# Shaping a minibinder against a Eubacterium DUF6711 protein

The starting design is a 94-residue minibinder that rests its first strand and third helix against a DUF6711 family protein from Eubacterium. Every structure and verdict on binding here comes from computation, not experiment.

Target sequence: MGFGTLLRVNKIAIKDPLSYQVSISDIDASANRNANGNLIRDRIATKYKIESSWSALQTDEMMTLLQAVREEFFEVEFFDPYTGSFTTATMYVGDRASPLAYATEAGEYVWENLKMNFIER

Starting binder: GPFLLFARQYEKDGKLVYKITLEVQLEGEEEVKEYEVEADAEKSTAKDIAEMVIEEHPELKNSEEAEEIKEKIRKALEVMLKILKLYREIFYNR

Structure prediction before any mutation:
């Protein structure tokens, strides 16, 4: 696993996640059925979502990741498997699931189960 | 002996708590033992929690290693709680 082959946040390369999933959702102003039963949709936007998780992180890696997403909104450049190229969008992080931290006698600090869902603005 | 300290935070009844778990093998013991505390995340310092771990567990309190273990817990939590606080600033306050 390297850095920045999948994600950059505000042009800073991010450690490649262990799991990486890109999805696309449509945002509709309305969705109704007409008299013939056909779906009529007033689509106003298409939005990306990136689900990422990391394996064991050292403290400096954890700090770098957290600092990169500290602002409410940020620019994400990400590999888009739907196009086979990189896409840039303004995104924020959603969902919360507390990571587990542990410290060993040798003074190693390890962070497990960090998850970040990047959601297009 | 072996020393491993775990920390996580979560919401419990609208309040943030830390769950701290110590795994340690005391001098002269054959087994690694596990000791847990829960602490109010907004009110508890690393020092407070280190004291809680020792005081709530007579085996630790009465050991010759008590002060050494307490200081190891305090030092580790200073690092770990700083990061957990940054995490909740980003994910809990948005």

Binder F3, L5 and A7 pair backbone to backbone with target E105, A103 and A101. Along the binder's helix, V79 and M80 meet target Y109, while I83 and L84 meet target W111. Farther along, Y87 and I90 lie against target L66, and F91 reaches target M116. Each step changes the parent, meaning the best design so far.

## The helix face

What happens with R8→E and I83→V? The pair is predicted to be helpful and gives the new parent. On the binder's strand, E8 touches target L100 as arginine did. In the helix, the shorter V83 gives up target T59 but keeps M62, M63 and W111. Valine seems sufficient for this hydrophobic patch, though neither change can be credited alone.

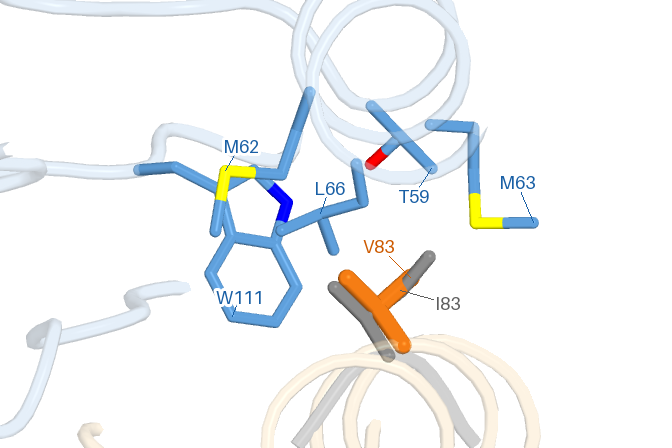
Binder I83→V, old side chain gray and new orange, with target T59, M62, M63 and W111 in blue. These views use one predicted model apiece and draw its polar contacts as dashes; some don't hold up in repeat predictions, and the text doesn't count them.

How do L5→Y and I90→L fare? They are predicted to be very harmful. Y5 keeps its strand pairing and adds packing against target A103, but L90 loses target V69. The salt bridges from binder E11 to target R96 and binder E89 to target R70 also disappear. Leucine's different branching may unsettle the helix end.

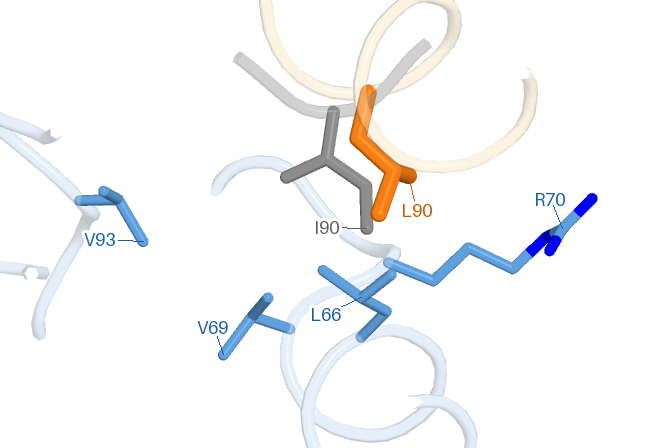
Binder I90→L beside target L66, V69 and R70.

What about V79→A with F91→Y? This step is predicted to be harmful. A79 still reaches target Y109, while Y91 keeps target V93 and R96 but loses M116. The added hydroxyl may suit that nonpolar contact poorly, although the smaller alanine could also contribute.

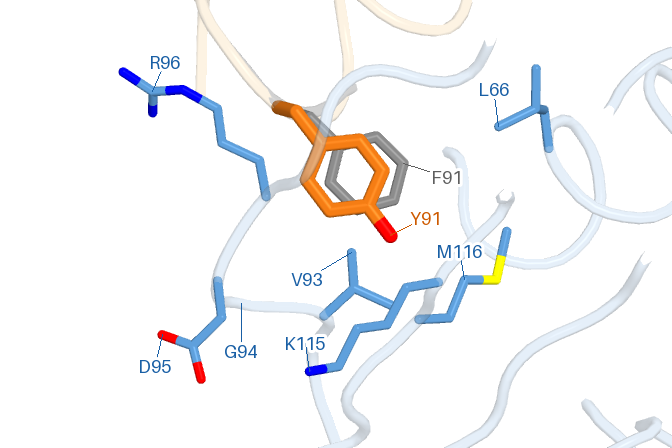
Binder F91→Y near target V93, R96 and M116.

## The paired strand and the tail

What follows from E8→K and K75→R? The prediction is that they are harmless but bring no gain, so the parent stays. Binder position 8 shifts from target L100 to S98, and position 75 only grazes target Y109 either way. Charge at position 8 appears to matter little.

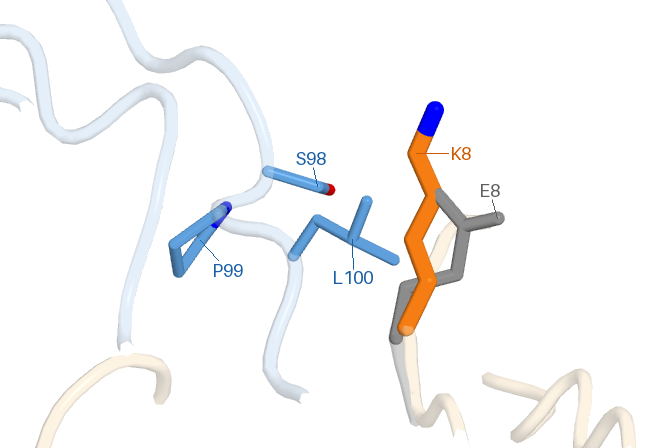
Binder E8→K alongside target S98, P99 and L100.

How does L5→Y do when paired with R94→K? The combination is predicted to be harmful. Y5 again leans on target A103, and binder E8 loses target L100. At the binder's tail, lysine rests against target E71 and E72 but drops the hydrogen bond to the R70 backbone, perhaps because it has fewer donor groups than arginine.

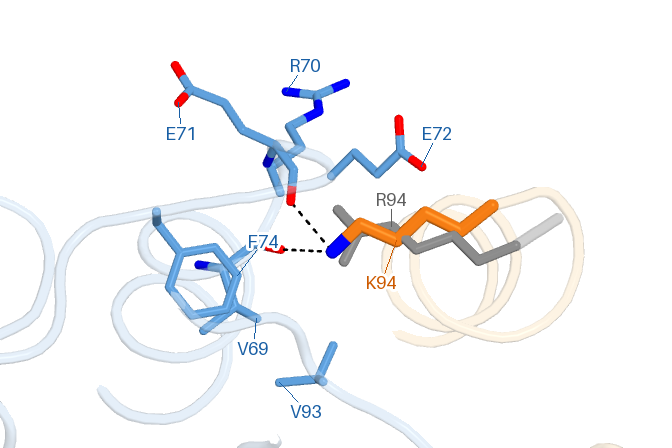
Binder R94→K near target V69, R70, E71 and E72.

What do F3→Q, L4→Y, E8→N and K72→R do together? They are predicted to be harmful. Q3 keeps its backbone bond to target E105 without the ring's packing, and R72 loses the salt bridge to that same residue. Y4 still meets target T104, but N8 hardly reaches target L100 and binder Q9 lets go of target S98. The cost may be spread over these small losses.

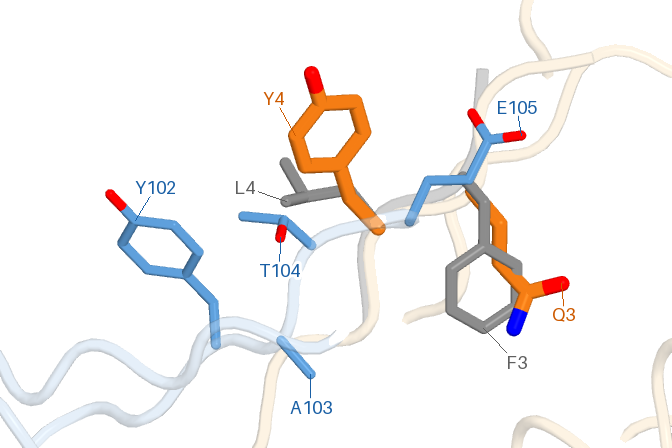
Binder F3→Q and L4→Y opposite target Y102, T104 and E105.

## Where strand and helix meet the target's sheet

What is the effect of F6→Y and V79→Y? The step is predicted to be strongly harmful. Y6 retains target L100 and Y102, and Y79 touches target T59 as well as Y109, but binder M80 comes away from target W111. A bulky ring at position 79 may prop the helix away from that tryptophan.

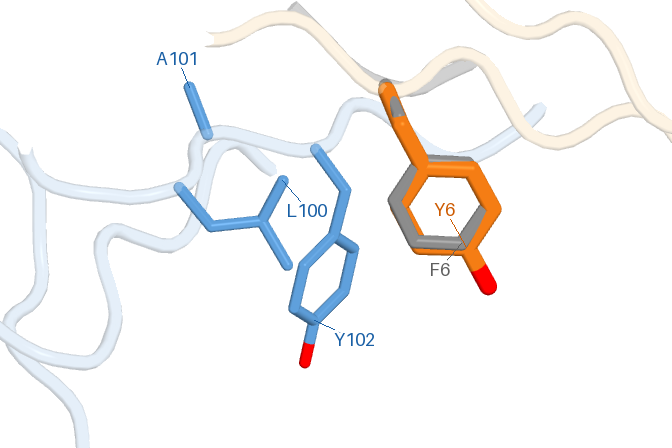
Binder F6→Y beside target L100 and Y102.

Where do F3→Q, Q9→F, L84→R and F91→V lead? These changes are predicted to be very harmful, and the binder can no longer be placed reliably, so there are no new contacts to read. In the parent, L84 touches target W111 and F91 spans target V93, R96 and M116. Charging one and shrinking the other plausibly undermines hydrophobic packing.

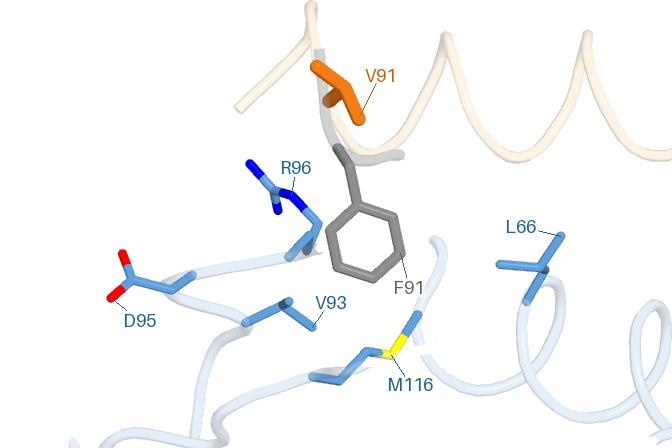
Binder F91→V with target V93, R96 and M116.

What comes of A7→V, Q9→D, V17→I and A76→R? They are predicted to be helpful, and all pass into the parent. Where alanine scarcely reached, R76 lies against target A103 and Y109 and hydrogen-bonds to the backbone of target T104 and E105. V7 keeps the strand pairing, D9 bonds to target S98, and I17 makes no lasting target contact. Arginine's long stem and polar tip offer a likely, though unisolated, explanation for a gain that comes despite binder E11 losing its salt bridge.

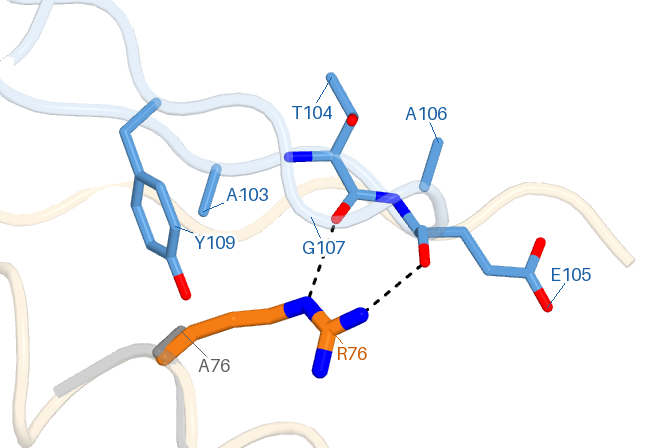
Binder A76→R with target A103, T104, E105 and Y109.

How does this parent respond to F3→Y, D9→N, R76→K and Y87→K? The set is predicted to be severely harmful, leaving no trustworthy placement. Y87→K is the most drastic chemically: the tyrosine nestled among target L66, S98, P99 and L114 and bonded to the target backbone. Lysine would bring charge into that largely nonpolar site, but its share of the harm is uncertain.

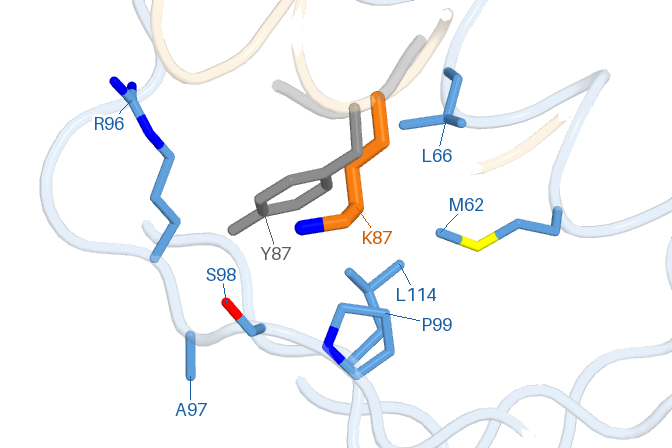
Binder Y87→K among target L66, S98, P99 and L114.

What if the strand takes L5→T and E8→N? This is predicted to be harmful. T5 still pairs with target A103 and N8 touches target L100, so their own contacts do not explain it. Nearby, binder F3 and R76 both lose hydrogen bonds to target E105, suggesting that the strand's end loosens.

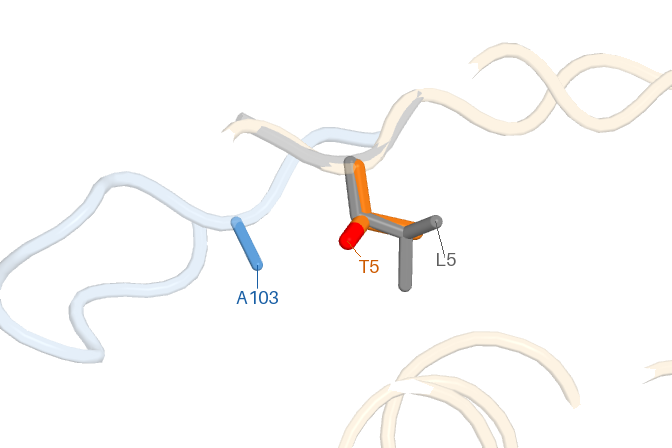
Binder L5→T opposite target A103.

## Around target W111 and Y109

How do V83→G and L84→I turn out? They are predicted to be very harmful. With no side chain, G83 largely vacates the patch formed by target M62, M63 and W111, and glycine also tends to destabilize helices. I84 keeps target W111 but loses P99, and binder M80 slips off the tryptophan.

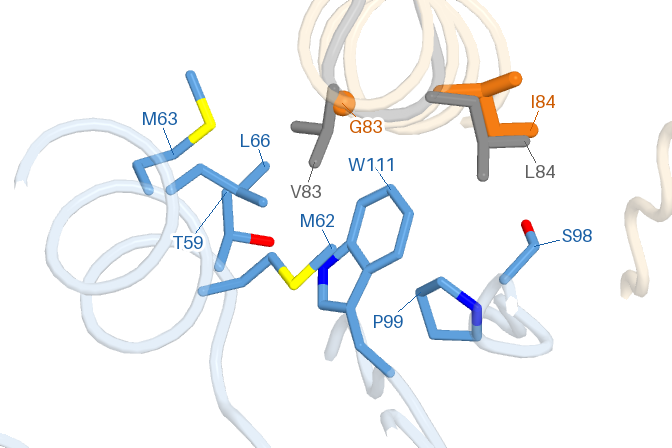
Binder V83→G and L84→I near target M62, M63, P99 and W111.

What results from L4→R and R76→K? The pair is predicted to be harmful, even though R4 adds contact with target Y102. K76 keeps the backbone bond to target E105 but not T104, perhaps because lysine cannot span them as arginine does. Binder M80 also loses target W111, and binder L84 loses target P99.

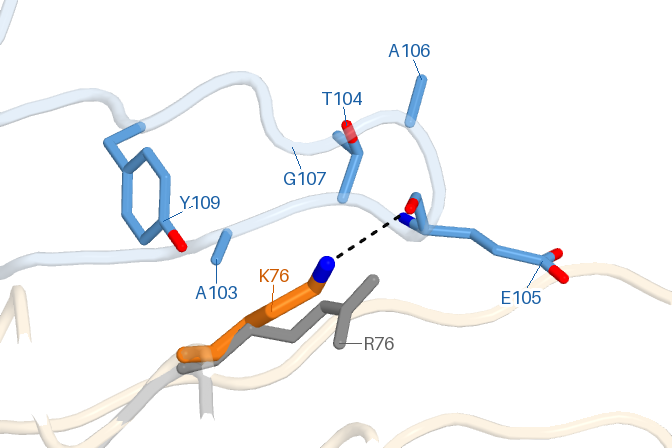
Binder R76→K beside target T104, E105 and Y109.

And V7→I with V83→S? This step is predicted to be strongly harmful. I7 adds packing against target A101, but S83 loses target M62 and M63, retaining only W111. A small polar side chain is probably a poor partner for those methionines.

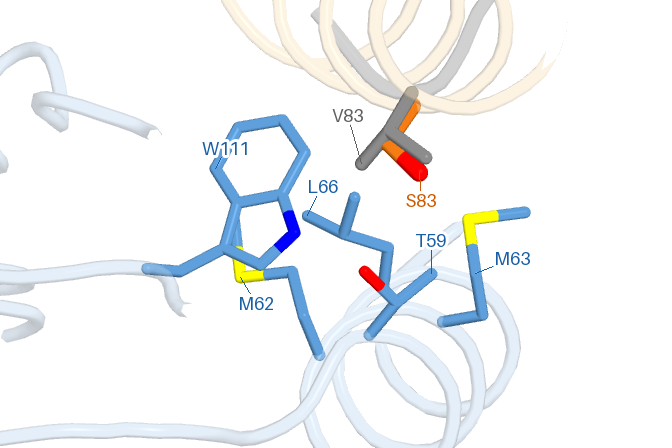
Binder V83→S facing target M62, M63 and W111.

What do Y18→Q and L84→F bring? Predicted to be helpful, they are both carried forward. F84 keeps target P99 and W111 and extends to A101, although binder D9 loses its bond to target S98. Binder position 18, on the second strand, has no consistent target contact before or after. The broader ring is therefore the likelier cause, though it is not tested alone.

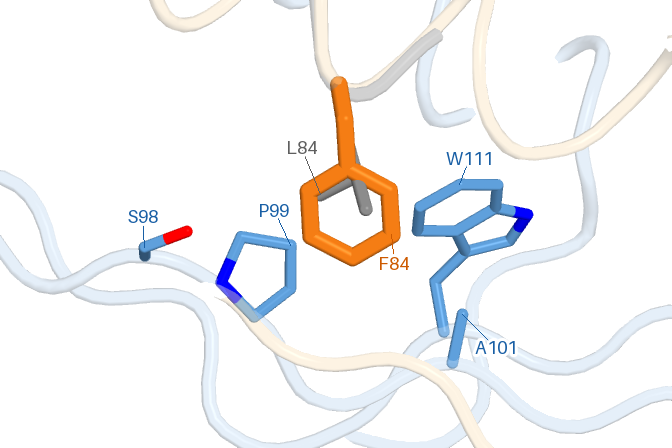
Binder L84→F with target P99, A101 and W111.

How do F3→M, L4→H, F84→D and F91→Y compare with that parent? They are predicted to be very harmful. M3 and H4 stay against target E105 and T104, and Y91 trades target V93 for A97 and L114 while keeping M116. D84, however, abandons target P99, A101 and W111, probably because a carboxylate is costly to bury there.

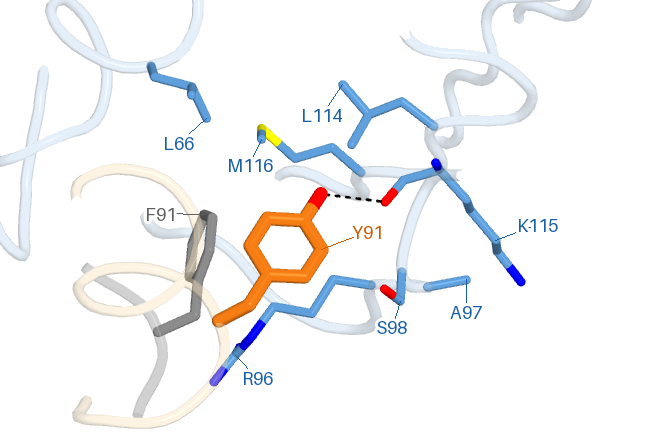
Binder F91→Y near target R96, A97, L114 and M116.

What happens when V79→A accompanies V83→S? The result is predicted to be severely harmful. A79 still touches target Y109, but S83 again loses target M62 and M63, and binder F84 parts from target P99. Seeing the same loss with a different companion change strengthens the case against serine.

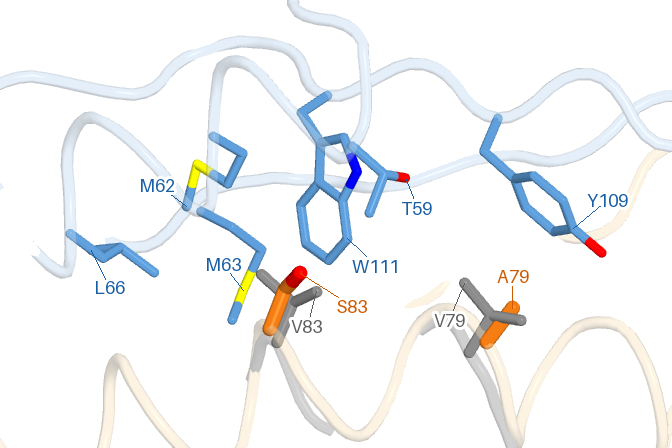
Binder V83→S and V79→A with target M62, M63, Y109 and W111.

What of R76→I, V79→I, M80→N and V83→Y? Together they are predicted to be very harmful. I76 cannot make arginine's hydrogen bonds, I79 loses target Y109, and N80 retains only Y109 from methionine's broad footprint on the target. Y83 exchanges target M62 for T59 and may be too large, but the blame cannot be divided.

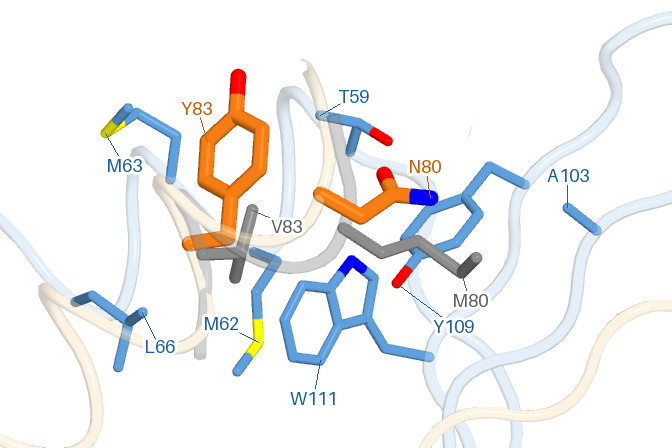
Binder V83→Y and M80→N near target T59, M63, Y109 and W111.

## The whole interface

The best design is the parent formed by Y18→Q and L84→F, which also carries A7→V, R8→E, Q9→D, V17→I, A76→R and I83→V. It is predicted to be far better than the start, with a confidently modelled interface.

Final binder: GPFLLFVEDYEKDGKLIQKITLEVQLEGEEEVKEYEVEADAEKSTAKDIAEMVIEEHPELKNSEEAEEIKEKIRKRLEVMLKVFKLYREIFYNR

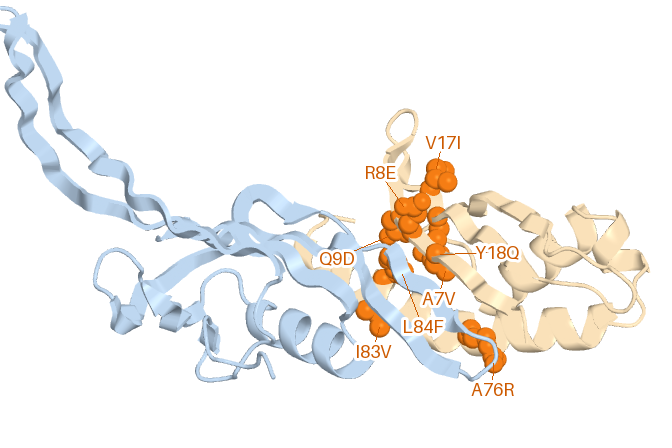
The final complex, with the target pale blue, the binder pale orange and side chains that differ from the start as orange spheres.

The predictions favor a binder strand whose positions 3, 5 and 7 pair with target E105, A103 and A101, with F3 and F6 adding ring packing. Position 8 accepts either charge. On the helix, they favor arginine at 76 to reach the target backbone, and a hydrophobic cluster around target W111: methionine at 80, compact valine at 83 and phenylalanine at 84. Binder V79, Y87, I90 and F91 complete that face.

Because the changes come in groups, the warnings are inferences. The predictions disfavor glycine or serine at binder position 83, charge at 84 or 87, tyrosine at 5, 79 or 91, and changes that draw binder M80 away from target W111.